Changes to a nanobody modeled against TCHQD

The target was the glutathione S-transferase TCHQD from Arabidopsis thaliana: MQLYHHPYSIDSQRVRLALEEKGIDYTSYHVNPITGKHMDPSFFRMNPNAKLPVFRNGSHIILDTIEIIEYLERIAEVSSGIEDATFNREVVEWMRKIREWESKLFTLAHIPDNRRLYVSKFLRMVVIARMAESPDLASAYHRKLREAYDTEDKLKDPGALRRSKDHLLRLLDEVETKLEGTTYLAGNEFSMADVMLIPVLARLSLLDLEEEYISSRKNLAEYWALVRRRPSYKKVIGRYFNGWRKYATLVKTWMFVRVRSLLRKY

The starting nanobody, numbered sequentially along its chain, was: QVQLQESGGGLVQPGGSLRLSCAASGFTFSSYAMSWVRQAPGEGREWVSSISSSGGNTYYADSVKGRFTIARDNVKNTLYLLMDSLKSDDTAVYYCARDYRYSGYYKPYFDYWGQGTQVTVSS

Structure prediction before any mutation:
């Protein structure tokens, strides 16, 4: 089993948490989306939406985060002989609800405009170069360009940013209420609903927003402290939030983008 | 209010082709795996095909593999079944069914069904 991902991608973290919690062995391939390597034609043919993560088991390729998690859940069920479709319904409904919050817009709104625009220009130039190099994929690359412009338009709309924040607040309030009665999101046992939520909280921590969104909610704050003690969290997220790894990743990425831009080699 | 409405059934000669459609409303179509299930006269329901929520993965019963193609359009909220090389054995009422899960991988759980559309293969 192979996973193409980036350690700071929310959806990549979701799939990796699922793999670690289920004890499933996999080969990890890092793909940095800021460098544009996810747009290389060979990777793009396998993944025409150019999104991470990409899961592969032999010839079976799965691109959707929740579809991957459900596939992994089925594999674990077959191995153990356990089948619980009724219990899984609440988990699926939480996963659906958590997915509906658009983390990309929220994250980009907290990055300085000059850095965001510099990287955005670089990635658009990469896509344009790939369109010229691979005419058979041109329509799919053009779709990625339109998505990038649509995102920039949303970032200029204060209403869209407010709706994203309000959506997050409502989601976290609902989580806070649920955690009054249970240890974890879908009951007293850790589930794939928690796997969907934990990277959201980790993103808030990465953006220095814990006090506003997490610490202000007693049950959520206790939950956040609890889940950070899990071995899966430490391996998937905690390891990469250490200053040295974060700093090294930032420097390496920025140098790559800067050098390729200066050389006009996209 | 979840609604699934099939269309495109009819009478066709053996070896012919037919395209079924299922119009979905009342829910976020792209968040659910979808399936086609058929019921021949006097028979139980038989799973025909499933497609993942994204459309990235498709699954077929052995009896239809290579002849039928499942597809979805998440912009138009429509599920399709393209049926080629039709046989008399394919005569049935075809139902569109929603899976509460995303993947459609092995052992779907259907929570909503359409009314069905009749497909008749006869000379």
């Amino acid at each position: 089993m192979q996973l193409y991902h980036h350690p700071y991608s929310i959806d990549s973290q979701r799939v990796r948490l699922a793999l670690e919690e289920k004890g499933i062995d996999y080969t990890s391939y890092h793909v940095n989306p800021i460098t544009g390597k996810h747009m290389d034609p060979s990777f793009f043919r396998m993944n025409p939406n150019a999104k991470l993560p990409v899961f592969r088991n032999g010839s079976h390729i799965i691109l959707d985060t929740i579809e991957i998690i459900e596939y992994l859940e089925r594999i674990a069920e077959v191995s153990s002989g356990i089948e619980d479709a009724t219990f899984n319904r609440e988990v699926v409904e939480w996963m659906r609800k958590i997915r509906e919050w658009e983390s990309k817009l929220f994250t980009l709104a907290h990055i300085p405009d000059n850095r965001r625009l510099y990287v955005s220009k670089f990635l658009r130039m990469v896509v344009i170069a790939r369109m010229a190099e691979s005419p058979d994929l041109a329509s799919a690359y053009h779709r990625k360009l339109r998505e990038a412009y649509d995102t920039e338009d949303k970032l200029k709309d204060p209403g869209a940013l407010r709706r994203s924040k309000d959506h997050l607040l409502r989601l976290l309030d609902e989580v806070e209420t649920k955690l009054e009665g249970t240890t974890y999101l879908a009951g007293n046992e850790f589930s794939m609903a928690d796997v969907m939520l934990i990277p959201v909280l980790a993103r808030l921590s990465l953006l220095d927003l814990e006090e506003e969104y997490i610490s202000s909610r007693k049950n959520l704050a206790e939950y956040w402290a609890l889940v950070r003690r899990r071995p899966s969290y430490k391996k998937v997220i905690g390891r990469y939030f250490n200053g040295w790894r974060k700093y090294a990743t930032l420097v390496k990425t920025w140098m790559f983008v800067r050098v390729r831009s200066l050389l006009r080699k996209y | 209010q979840v609604q699934l409405q099939e269309s495109g059934g009819g009478l066709v000669q053996p070896g012919g082709s037919l395209r079924l459609s299922c119009a979905a409303s009342g829910f976020t179509f792209s968040s659910y795996a979808m399936s086609w299930v058929r019921q021949a006269p006097g028979e139980g329901r038989e799973w025909v095909s499933s497609i993942s929520s994204s459309g990235g993965n498709t699954y077929y019963a052995d009896s239809v593999k290579g002849r039928f193609t499942i597809a979805r359009d998440n912009v138009k909220n429509t599920l399709y079944l393209l049926m080629d090389s039709l046989k008399s054995d394919d005569t049935a009422v075809y139902y569109c069914a929603r899976d509460y899960r995303y993947s459609g991988y092995y052992k779907p759980y259907f929570d909503y069904w359409g009314q069905g559309t009749q497909v008749t293969v006869s000379s």

All structures and binding effects here were computed, and none has been checked by experiment.

The first candidate changed the starting binder from S to H at position 53 and N to M at position 57, both in CDR2. Predicted binding was reduced. H53 hydrogen-bonded to target D64, E67 and R99 but lacked serine's backbone bond to E67. M57 lay against target I62, giving up asparagine's contact with H60 and bond to the I61 backbone. Either change could have been responsible, and the starting design remained the template, the best design so far.

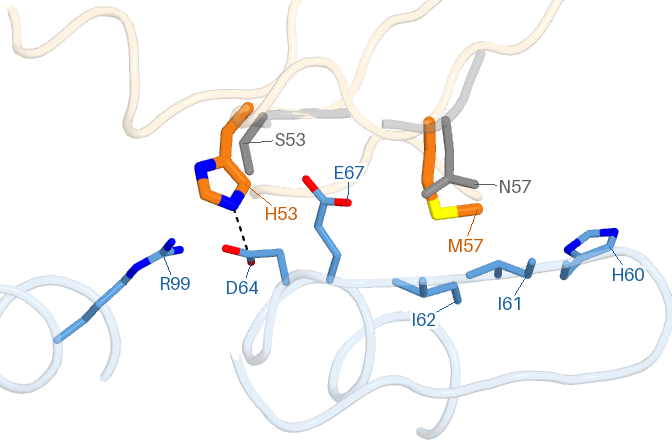
S to H at 53 and N to M at 57 near target H60, I62 and E67, with old side chains gray, new ones orange and target residues blue. These views use one predicted model apiece and draw its polar contacts as dashes; only those that persist from model to model count as bonds in the text.

The next candidate changed R to E at position 98 and R to M at position 101, in CDR3. Computed binding went down sharply. Binder R98 had sat near the like-charged target R89, and R101 had rested against target E70. Although glutamate might have relieved that repulsion, the binder could not be placed reliably, so no contacts explained the loss.

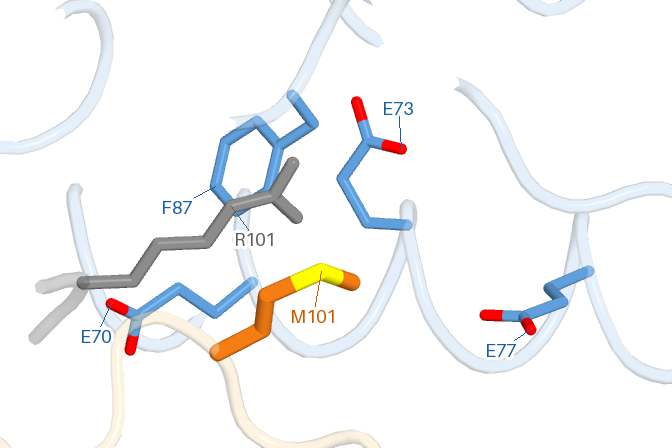
R to M at 101 near target E70, E73 and E77, with the old binder laid onto the new pose.

Changing N to S at position 57 and Y to W at position 105, in CDR3, increased predicted affinity slightly. Serine let go of target H60 and I61, while tryptophan lay against target Y71 and R74 as tyrosine had. Its broader ring may have covered them better, though the changes were not tested separately. This became the template.

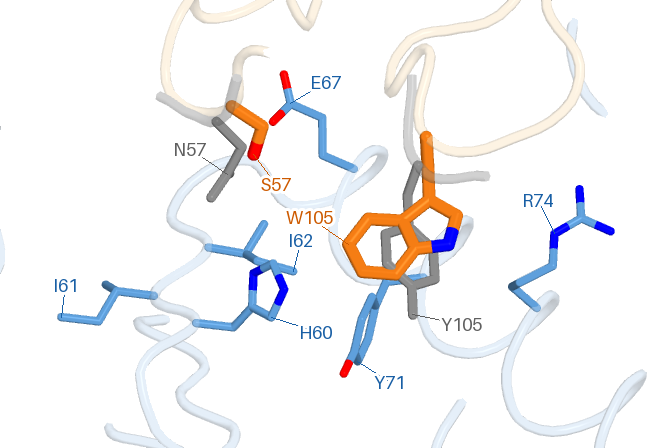
Y to W at 105 and N to S at 57, with target H60, I61, Y71 and R74.

With S to T at position 103 in CDR3 and W to Y at position 105, computed binding went down. Threonine kept serine's hydrogen bonds to target E70 and also touched E67. Y105 held target R74 but lost Y71. Reduced aromatic contact or threonine's extra methyl group could have been the cost.

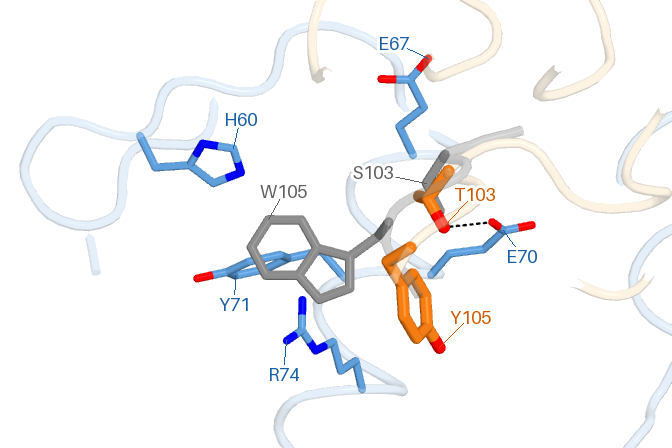
S to T at 103 and W to Y at 105, with target E67, E70, Y71 and R74.

Another candidate paired S to T at position 54 in CDR2 with Y to W at position 100 in CDR3. Predicted binding was essentially unchanged. T54 preserved the hydrogen bonds to target E67 and reached D64. W100 kept the contacts with target R89, V92 and R96 and added N88. These additions, and a salt bridge from binder K107 to target E77, brought no net benefit, so the template stayed.

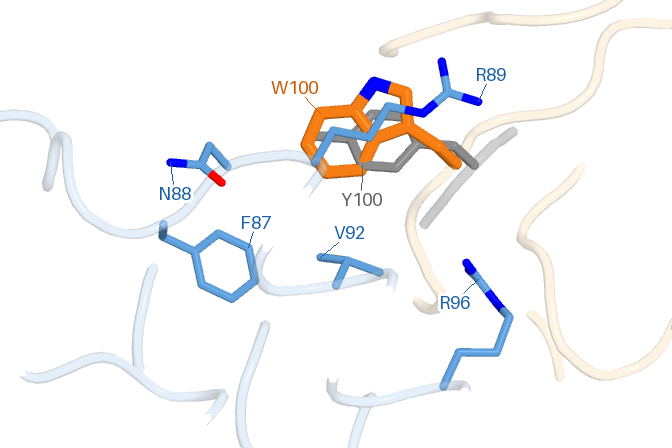
Y to W at 100, with target N88, R89, V92 and R96.

Next came W to Y at position 105, Y to W at position 106 and Y to S at position 112, all in CDR3. Predicted affinity decreased. Y105 added hydrogen bonds to the backbone of target E70 and Y71. Where Y106 had touched only target R74, W106 also met E70, E73 and F87 and hydrogen-bonded to E77. Position 112 made no lasting contact in either form. Binder S31 slipped from its fit against target R96, but otherwise the contacts did not explain the decline.

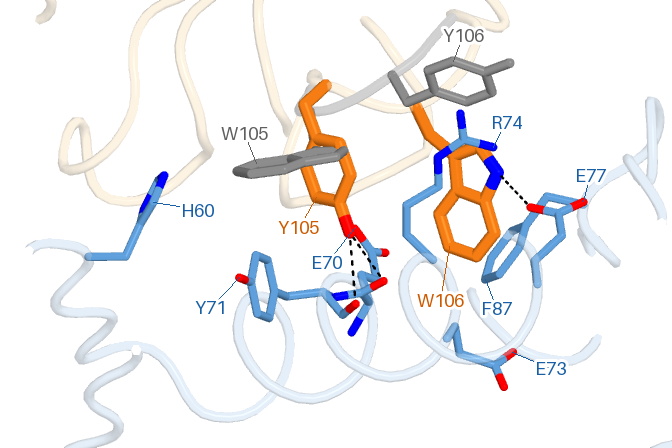
Y to W at 106 and W to Y at 105, with target E70, Y71, R74, E77 and F87.

Combining S to D at position 31 in CDR1 with Y to S at position 112 reduced predicted binding. Aspartate still touched target R96, but lost the backbone hydrogen bond to it and sat near target E100. Repulsion between the acids was a plausible cause, although S112, again free of the target, may have contributed.

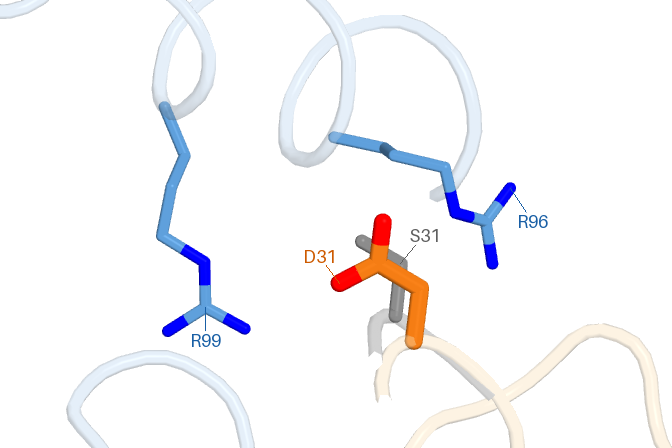
S to D at 31, with target R96 and R99.

When W to Y at position 105 accompanied Y to S at position 112, computed binding went down steeply. W105 had leaned on target Y71 and R74, whereas Y112 had no stable partner. The model found no dependable arrangement for this complex, leaving the cause unclear.

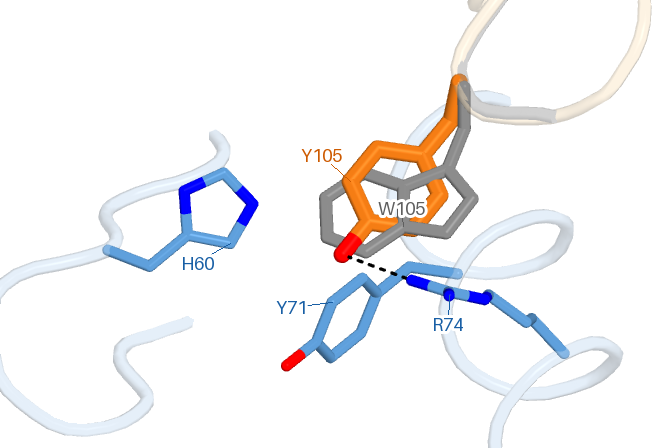
W to Y at 105, with target H60, Y71 and R74.

The following candidate changed Y to W at position 100, Y to E at position 109 and Y to S at position 112, all in CDR3. Predicted binding was improved. W100 again added target N88, and position 109 went from grazing target A85 to grazing R89, whose positive charge could suit glutamate. Binder Y32 gained a hydrogen bond to target R96, while binder D111 lost its salt bridge to R89. Since W100 had brought no gain alongside T54, the combination may have mattered. All three changes entered the template.

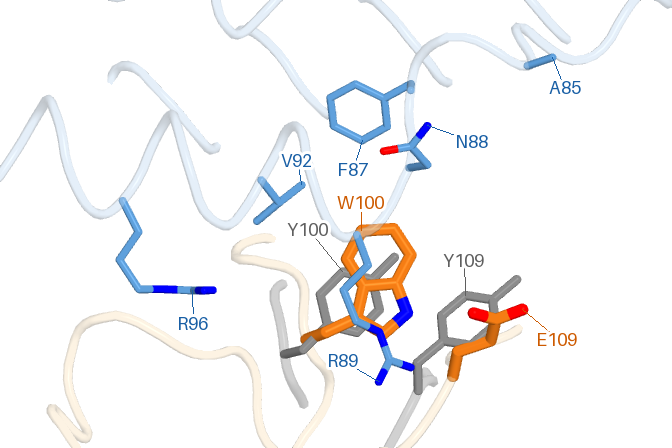
Y to W at 100 and Y to E at 109, with target A85, N88, R89 and V92.

A single CDR3 change, Y to M at position 102, decreased predicted affinity greatly. Methionine kept contact with target I66 and R96 and the backbone bond to E70, but no longer reached V92. Binder Y32 also lost its bond to target R96, and binder S53 its backbone bond to target E67. A flexible chain probably could not fill this site and brace the neighboring loops as a flat ring did.

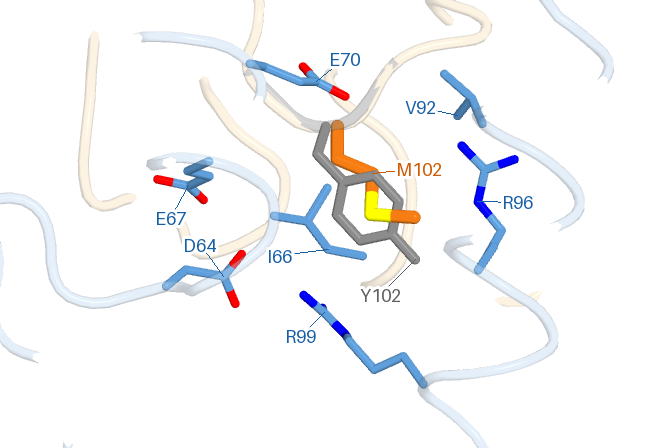
Y to M at 102, with target I66, E70, V92 and R96.

Changing W to Y at position 100 and E to Y at position 109 sent computed binding far down. Both tyrosines settled against target F87, and position 100 lost N88. Binder Y102 parted from target V92, and binder Y32 lost its bond to R96. Because S112 remained, the comparison supported W100, E109 or both as the source of the earlier gain.

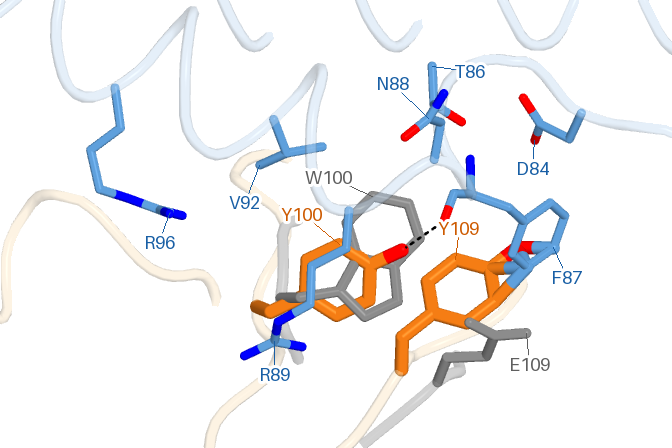
W to Y at 100 and E to Y at 109, with target F87, N88, R89 and V92.

A further candidate changed S to D at position 30 in CDR1 and, in CDR3, G to N at position 104, W to Y at position 105 and Y to W at position 106. Predicted affinity increased. In the template's model, W105 had touched only target R74, and Y106 had no persistent contact. Now Y105 lay against target E70, Y71 and R74, with a backbone bond to R74. W106 spread across target E70, E73, R74 and F87 and hydrogen-bonded to E77, fitting roles for a broad ring with an NH donor. Positions 30 and 104 stayed clear of the target. The same aromatic pair had appeared in an earlier losing candidate, so any benefit seemed to depend on the surrounding sequence. All four changes passed into the template.

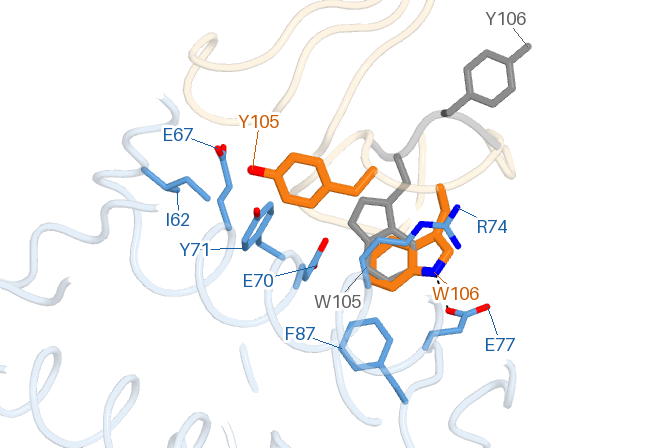
W to Y at 105 and Y to W at 106, with target E70, Y71, R74, E77 and F87.

With D to S at position 30, S to T at position 57 and Y to F at position 102, predicted binding was about the same. Position 30 remained unengaged, and T57 only brushed target H60. Phenylalanine kept tyrosine's contacts with target I66, V92, R96 and E70 and added R99, suggesting that the hydroxyl was dispensable. The template was retained.

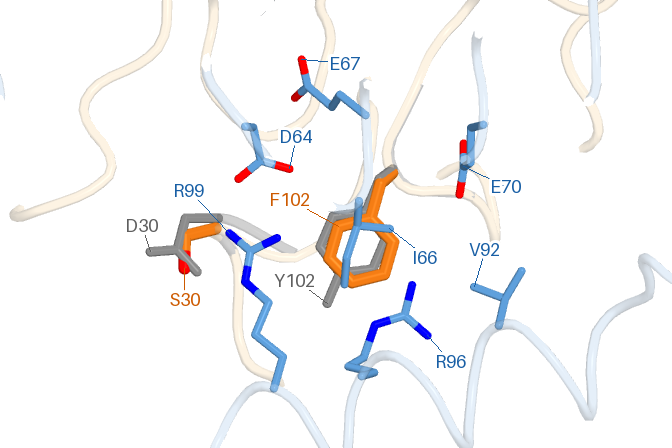
Y to F at 102 and D to S at 30, with target I66, V92, R96 and R99.

Changing Y to K at position 102 reduced predicted binding severely. Tyrosine had nestled among target I66, V92 and R96, whereas the lysine variant had no trustworthy placement. Losing the ring and bringing a positive charge toward nonpolar side chains and an arginine were likely reasons.

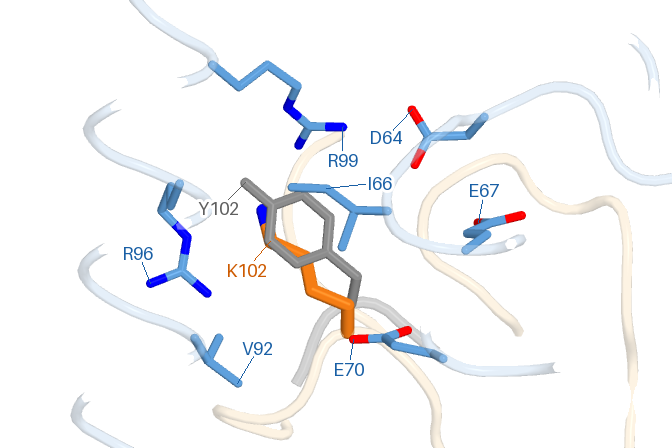
Y to K at 102, with target I66, E70, V92 and R96.

The best design overall was the twelfth candidate, which carried D30, S57, W100, N104, W106, E109 and S112, with position 105 back at its original tyrosine. Its predicted binding was greatly improved over the start, and its interface was modeled with confidence.

Its sequence was: QVQLQESGGGLVQPGGSLRLSCAASGFTFDSYAMSWVRQAPGEGREWVSSISSSGGSTYYADSVKGRFTIARDNVKNTLYLLMDSLKSDDTAVYYCARDWRYSNYWKPEFDSWGQGTQVTVSS

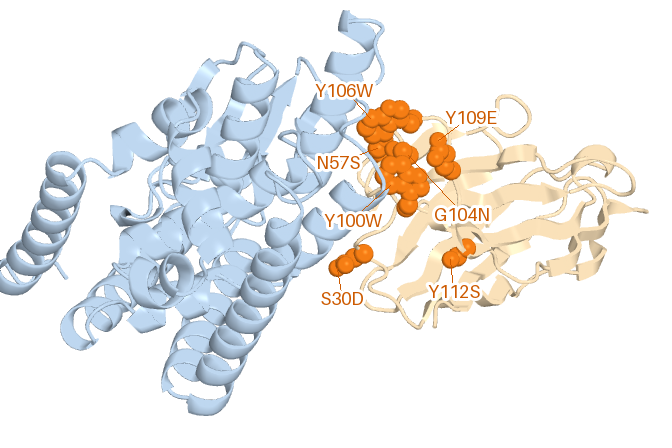
The final complex, with the target pale blue, the binder pale orange and side chains that differ from the start as orange spheres.

The predictions favored a binder that laid aromatic CDR3 side chains across the target's helices. The clearest need was a ring at binder position 102, tyrosine or phenylalanine, against target I66, V92 and R96. Other preferences emerged only in combination: W100 against target N88, R89 and V92, together with E109, which formed a salt bridge to R89 in the final model; and Y105 with W106 around target R74. Small polar residues supplied hydrogen bonds, from binder S52, S53 and S54 to target E67 and from binder S103 to target E70, while binder S31 and Y32 held target R96.

The predictions argued most directly against methionine or lysine at binder position 102, and against returning 100 and 109 to tyrosine together. On the weaker evidence of mixed changes, they also disfavored an acid at 31, histidine at 53, and replacing the arginines at 98 and 101 together. Extra contacts alone did not reliably raise predicted affinity.